# Side-chain changes in a minibinder against a DUF4376 domain-containing protein

This site on a DUF4376 domain-containing protein poses a problem of mixed chemistry. Its strands and loops present hydrophobic side chains alongside polar groups and exposed backbone, so a helical binder must cover the former without leaving the latter short of hydrogen-bond partners.

Target sequence: MKNFGKMVASREVIDIPGEQIGVNEEGEPVFAPDQKQPVLIFRDVNGADWFDLAKEYPHAFYIALDDENRIISMTDDYQHSQIADYNLVGIDNDFGFTFGPGGTVYGATWTGSEIISPASDTVPDEISRRQFFQQLAVAGIITNAEALAAMKSGAVPQALQAIIDALPTEQDRFNAEMLVIGADTFNRLHALTETVRLAMQWTEEQRDSFWLEASKL

Starting binder, 65 residues: MKLKEVIKQQKNQIKSWVELYQNGGKLTEDQKEEIKEFISNGFRYSPDFHSEFDLDLLYEIVKSR

The two are predicted to dock like this:
Amino acid sequence: MKNFGKMVASREVIDIPGEQIGVNEEGEPVFAPDQKQPVLIFRDVNGADWFDLAKEYPHAFYIALDDENRIISMTDDYQHSQIADYNLVGIDNDFGFTFGPGGTVYGATWTGSEIISPASDTVPDEISRRQFFQQLAVAGIITNAEALAAMKSGAVPQALQAIIDALPTEQDRFNAEMLVIGADTFNRLHALTETVRLAMQWTEEQRDSFWLEASKL
Amino acid sequence: MKLKEVIKQQKNQIKSWVELYQNGGKLTEDQKEEIKEFISNGFRYSPDFHSEFDLDLLYEIVKSR
Repeated sequence: MKNFGKMVASREVIDIPGEQIGVNEEGEPVFAPDQKQPVLIFRDVNGADWFDLAKEYPHAFYIALDDENRIISMTDDYQHSQIADYNLVGIDNDFGFTFGPGGTVYGATWTGSEIISPASDTVPDEISRRQFFQQLAVAGIITNAEALAAMKSGAVPQALQAIIDALPTEQDRFNAEMLVIGADTFNRLHALTETVRLAMQWTEEQRDSFWLEASKL
Repeated sequence: MKLKEVIKQQKNQIKSWVELYQNGGKLTEDQKEEIKEFISNGFRYSPDFHSEFDLDLLYEIVKSR
């Protein structure tokens, strides 16, 4: 891991040597005219060229960070990190994130040693009983009155009661009802949560979004 | 540096900036001017320029704050 810092774009003119276009009658090479090409060069605070830095300190991946250490760019090719005013960091592990169109890395946070997702980091395993029932009402799965009744008296909302009643054994129904009535927290990965997820025809991503939104309450 | 290498570097600059913009980053005025020049000279960079680069997106980036 190396923190390269922020680059500054500098508009510079480079000389492009003319290519050999033939050989004259005396056997000497003949060259096309030289060209002057304006380019943007990216330099660190010491004036070092980004390409030279990346070649001297090669990494598997390069990330660009905003001032809150959120990842706004990731690539495996330093030529795709020609970025000014964002902190460039070389890393040798993708931490299970992907980059490019549809990549999972964007908006994730660099801790200084690893990448952590806003969804992975901000999705708690547990939410409170209040958050759970309140989010069910926000999502329109139960009514506000049902959420309030669940909090005031432990009444099980109809949508959840139907799921409980569909369980195959009396013991499963009793255990599920006791958890819904009595739990102070609701775990994202609990077997009851999986039962509810499947009954709602939710993907795992929809379950996690539910927990994330509930956690903000 | 050979002309082909300069062209590759400039194409890769544009790709860097598209990714940056699409993910909420901000470009400097120098970078936006470079995109304008890139669009104006697109045939020099690729015979497939219009299929390789999204011109509507590049114009959106140039007009952004």

All structures and binding effects here are computational predictions; none was measured. Each mutant is built from and compared with the reference, the best design so far, which is initially the starting binder. Changes always refer to the binder.

## Q13R, E19A and Q31A

In helix 1, Q13 hydrogen-bonds to target Q82 and the L40 backbone, while E19 bonds to target S73, Y106 and the M74 backbone. Q31, in helix 2, only grazes the target. This mutant is predicted to perform far worse than the reference and yields no reliable pose. Disrupted hydrogen bonding is a plausible cause, but the changes cannot be separated.

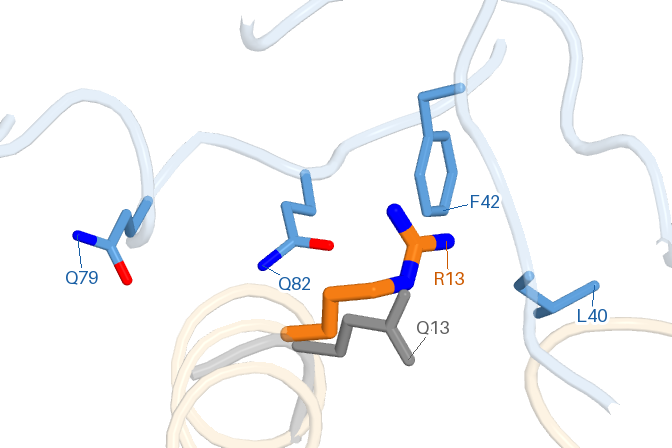
Q13R, laid onto the earlier design's pose, with target L40, F42, Q79 and Q82; old side chains are gray, new ones orange and target residues blue. Here and below, any dashes link polar atoms that lie close in one sampled model; the text follows the consensus of the predictions, so the two can differ.

## V6T and K26R

V6, in helix 1, rests against target I16, and the loop residue K26 makes a backbone hydrogen bond with target Y86. Predicted binding is much looser, and the binder cannot be placed with confidence. Threonine may suit the hydrophobic contact poorly, although an effect of the arginine is also possible.

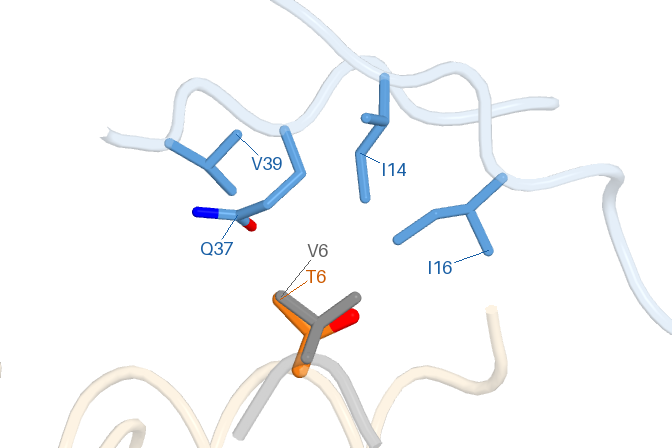
V6T with target I14, I16, Q37 and V39.

## K2T, L3Q and N23G

K2, in the N-terminal loop, brushes target I16. In helix 1, L3 lies against that same isoleucine and N23 against target Y106. The computed outcome is positive for binding, and this mutant becomes the reference.

All three new residues touch the target only lightly. Elsewhere, binder K15 gains packing against target H80 and binder S16 bonds to the target S81 backbone, while the hydrogen bonds from binder E19 and D30 to target S73 and R11, respectively, disappear. Helix 1 may settle more favorably against the H80 loop, though no single change can be credited.

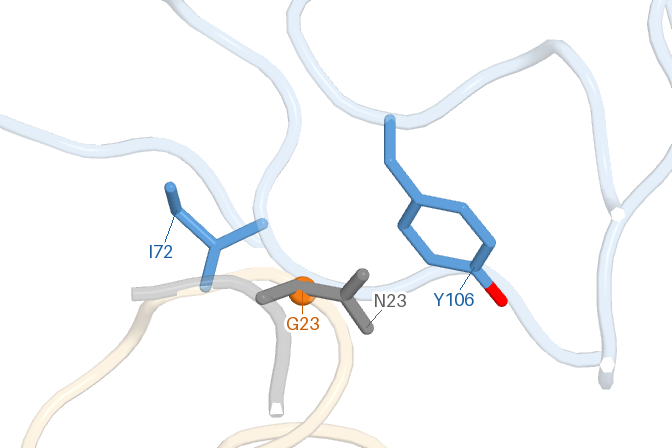
N23G with target I72 and Y106.

## G25I

G25 lies in the loop after helix 1, in marginal contact with target I72 and Y86. The isoleucine form performs far worse in the prediction, with no dependable pose. Glycine permits backbone angles that other residues disfavor, and this turn may need them.

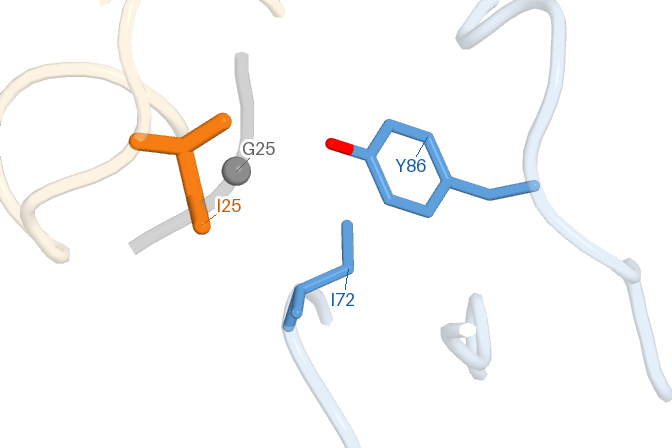
G25I with target I72 and Y86.

## E34V

E34, in helix 2, forms a salt bridge with target R11 and contacts target L40. Binding is expected to be on a par with the reference, which is retained. Valine keeps the L40 contact, binder D30 joins it, and binder E37 now pairs with R11. These gains may offset the lost bridge and the contacts that binder Q9 and Q13 give up.

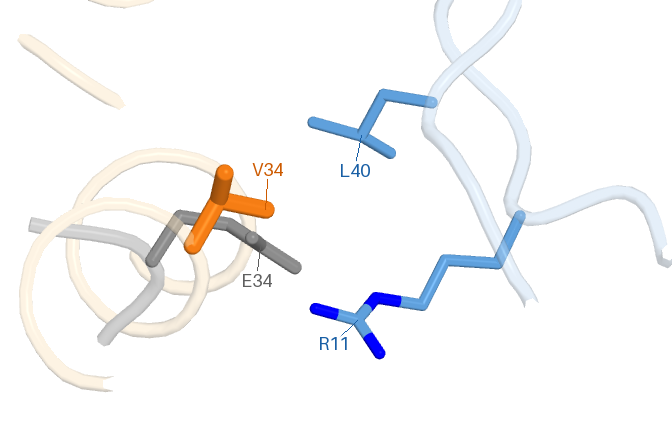
E34V with target R11 and L40.

## Q9L

Q9, in helix 1, makes a backbone hydrogen bond with target Q82. The computed effect on binding is favorable, and Q9L is carried forward. Leucine packs against target V39, while binder Q13 loses contact with target F42. A nonpolar side chain probably suits the surface around target V39 and F51 better than an amide does, and leucine also favors a helix.

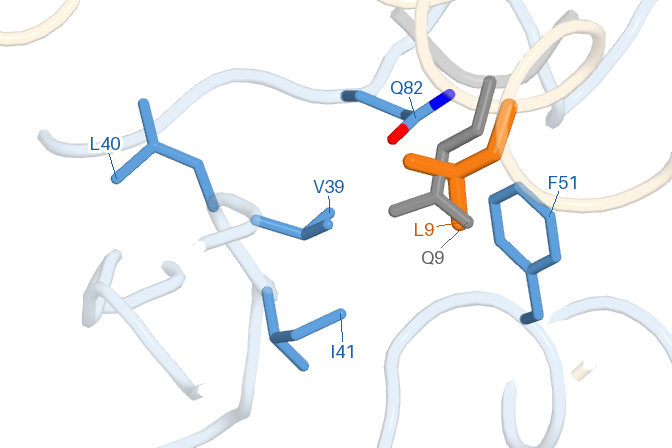
Q9L with target V39, L40, I41, F51 and Q82.

## L9A and Y45F

L9 contacts target V39, whereas Y45, in helix 2, has no persistent target partner. This form is predicted to perform worse than the reference. A9 merely brushes target Q82, F45 stays off the interface, and binder M1 loses target I14. Alanine is probably too short to cover the hydrophobic patch, though Y45F may contribute.

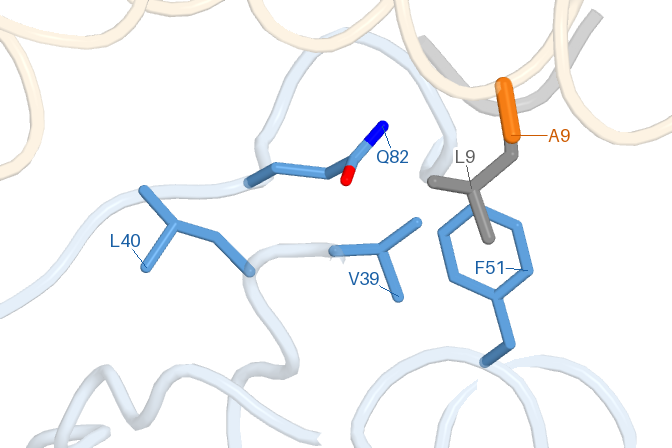
L9A with target V39, L40, F51 and Q82.

## L20F, D30N and Y45F

L20, in helix 1, sits against target I72, I83 and Y86. In helix 2, D30 lightly touches target R11 and L40, and Y45 has no lasting contact. Modelled binding is looser. F20 keeps the same partners, N30 grazes target A9 and L40, and F45 gains nothing. These contacts do not explain the decline.

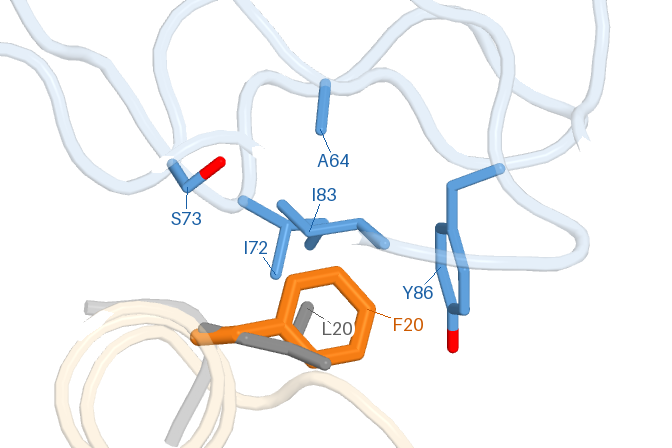
L20F with target A64, I72, S73, I83 and Y86.

## L9H, S16T and Q22V

All three sites lie in helix 1. L9 contacts target V39, S16 hydrogen-bonds along the target backbone from Q79 to Q82, and Q22 has no regular partner. The computed outcome is negative for binding.

H9 trades the V39 contact for a bond to the target L40 backbone, and V22 remains unengaged. T16 reaches target I83 but keeps only the H80 backbone bond, while binder K15 and E19 also lose contacts. Threonine's extra methyl may disturb a close fit, although the polar histidine could also be responsible.

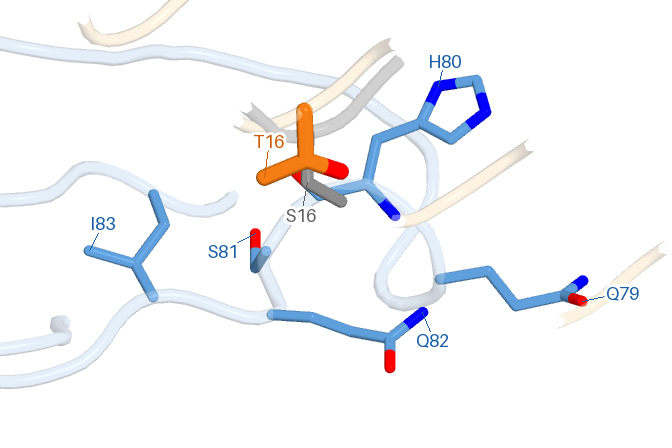
S16T with target Q79, H80, S81, Q82 and I83.

## S16M

Besides its backbone bonds, S16 fits closely against target H80, S81 and Q82. The methionine form is predicted to perform far worse than the reference. M16 contacts target S73, H80 and I83 but makes none of those bonds. Binder K15 loses target H80, and binder E19 exchanges its bond to the target M74 backbone for one to S73. Taken with the threonine mutant, this suggests a site for a small hydroxyl side chain, for which hydrophobic bulk is no substitute.

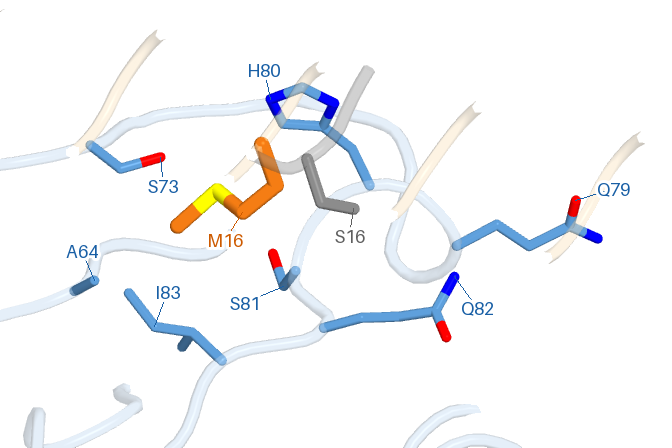
S16M with target A64, S73, Q79, H80, S81, Q82 and I83.

## E34V in the L9 background

In the current reference, E34 contacts target R11 and L40 and still forms the salt bridge. Expected binding is about the same, so the change is not kept. V34 and binder D30 both pack against L40, this time with no replacement bridge. The ion pair thus appears dispensable, perhaps because water competes well for such charges.

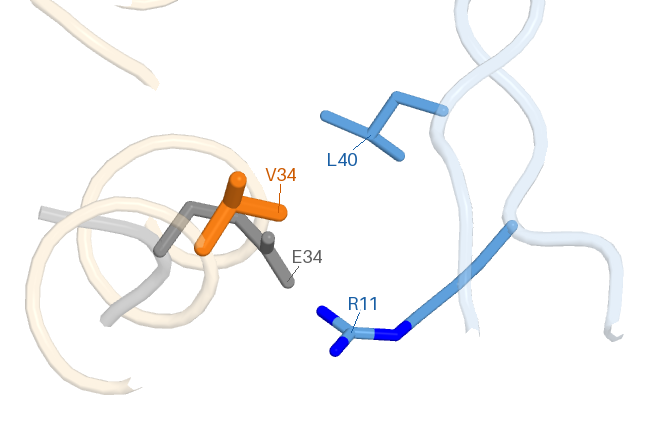
E34V with target R11 and L40.

## Q13R and K15S

Q13 hydrogen-bonds to target Q82 and the L40 backbone, and K15, also in helix 1, leans on target H80. The computed outcome is strongly negative. R13 lies against target L40, F42 and Q82 without either bond, S15 hardly reaches H80, and binder E34 loses L40. Arginine probably cannot reproduce glutamine's donor and acceptor geometry, though the shortened residue 15 may share the blame.

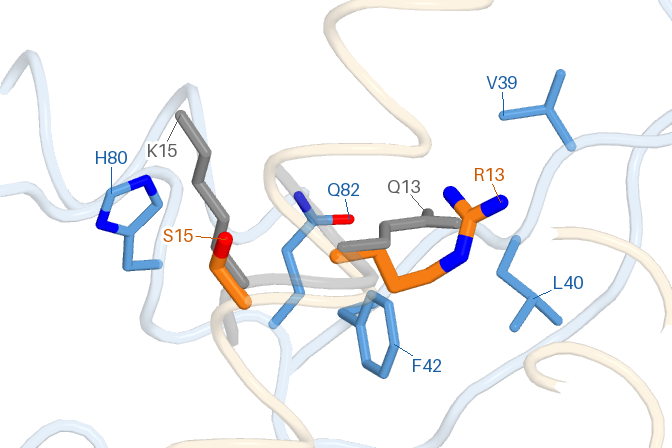
Q13R and K15S with target V39, L40, F42, H80 and Q82.

## G25L, Q31N and E34A

G25 is in slight contact with target I72 and Y86, and Q31 with target L40, F42, I83 and A84. E34 engages target R11 and L40. This form performs far worse in the prediction. L25 packs against I72, but N31 and A34 only skim L40, and binder S16 loses its bonds to the target Q79 and S81 backbone. An altered turn at position 25 could shift helix 1, although the helix 2 changes may matter too.

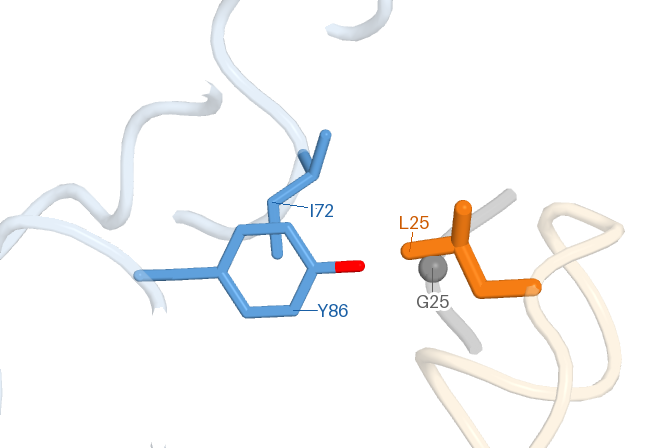
G25L with target I72 and Y86.

## L20W and K26M

L20 occupies the target patch formed by I72, I83 and Y86, and K26 makes its backbone bond with Y86. Predicted binding is much weaker, with no trustworthy pose. Tryptophan may be too large here, consistent with the milder decline of the F20 mutant, but neither aromatic residue is tested alone.

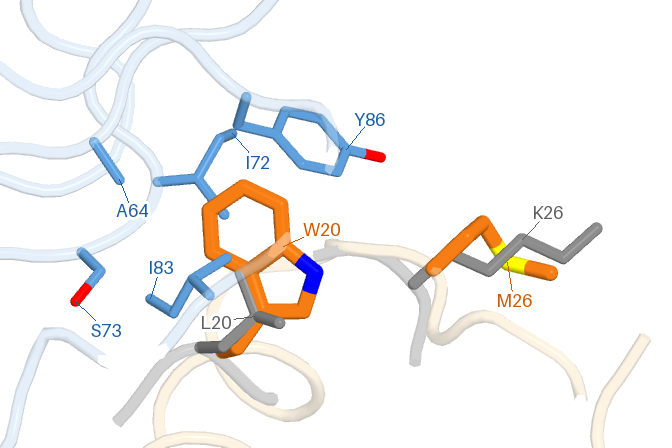
L20W and K26M with target A64, I72, S73, I83 and Y86.

## E19M and E34Q

E19 contacts target S73 and hydrogen-bonds to Y106 and the M74 backbone, while E34 bridges to target R11. The computed outcome is positive for binding, and this mutant becomes the reference.

M19 packs against target T75 and H80. Q34 keeps the L40 contact and meets R11 through a neutral hydrogen bond. Replacing the carboxylates may lower the cost of removing water from the interface. The flat E34V results point tentatively to M19, but neither change is isolated.

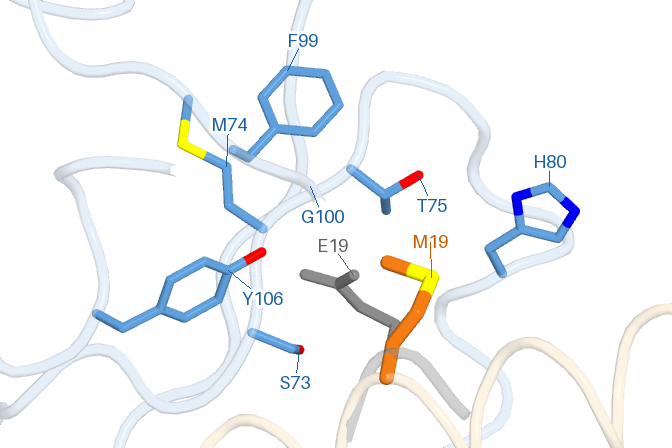
E19M with target S73, M74, T75, H80, F99, G100 and Y106.

## K8L, N12L and Q13Y

Along helix 1, K8 grazes target Q79, N12 hydrogen-bonds to target Q79 and H80, and Q13 bonds to target Q82 and the L40 backbone. This form is predicted to perform far worse than the reference.

L8 finds no stable partner, L12 merely packs against Q79, and Y13 contacts L40, F42 and Q82 without hydrogen bonds. Binder L9, Q10 and K15 also lose interactions. The new side chains probably cover polar target groups without satisfying them.

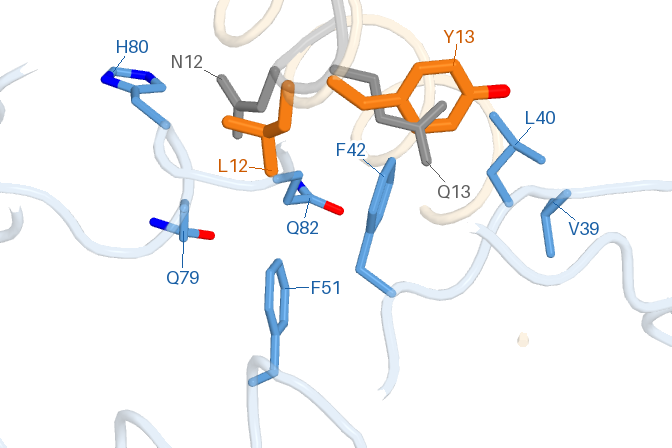
Q13Y and N12L with target V39, L40, F42, F51, Q79, H80 and Q82.

## G25I and H50T

G25 again only brushes target I72 and Y86, and the loop residue H50 has no sustained target contact. Modelled binding is much looser. I25 packs against I72 and T50 stays off the interface. Binder S16 loses its bond to the target S81 backbone, W17 loses target F42, and L20 loses target Y86. As with the other replacements of this glycine, a side chain in the turn seems to unseat helix 1.

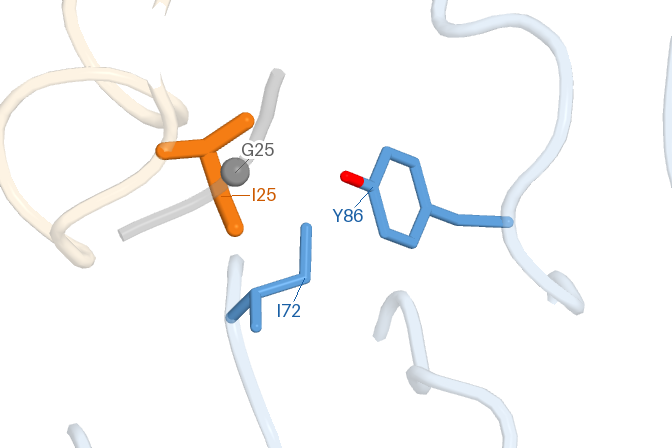
G25I with target I72 and Y86.

## What the predictions favor at this site

The best design carries K2T, L3Q, Q9L, E19M, N23G and E34Q. It is predicted to bind far better than the starting binder, with a confidently modelled interface.

Final binder: MTQKEVIKLQKNQIKSWVMLYQGGGKLTEDQKEQIKEFISNGFRYSPDFHSEFDLDLLYEIVKSR

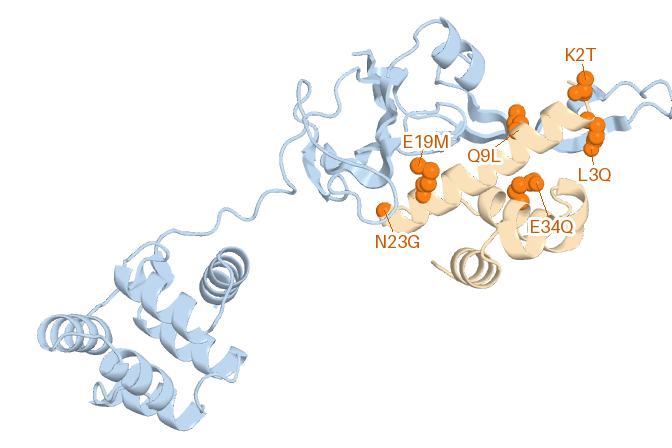
The final complex, with the target in pale blue, the binder in pale orange and side chains that differ from the start as orange spheres.

Helix 1 carries most of the interface. The predictions favor small or amide side chains at its polar center: S16 against the target Q79–Q82 backbone, N12 against target Q79 and H80, and Q13 against target Q82 and the L40 backbone.

Around this center they favor hydrophobic binder residues: V6 on target I16, L9 near target V39 and F51, M19 on target T75 and H80, and L20 on target I72, I83 and Y86. Binder W17 covers target L40 and F42 but is never varied. Position 34 can be neutral, and both valine and glutamine preserve its contact with target L40.

The clearest things to avoid are a bulky replacement for binder S16 or G25, since single changes at each cause large predicted losses. Combined changes also argue, less firmly, against losing the amides at 12 and 13, placing an aromatic ring at 20 or shortening L9. Added hydrophobic contact appears useful only where it leaves the central hydrogen bonds and the glycine turn intact.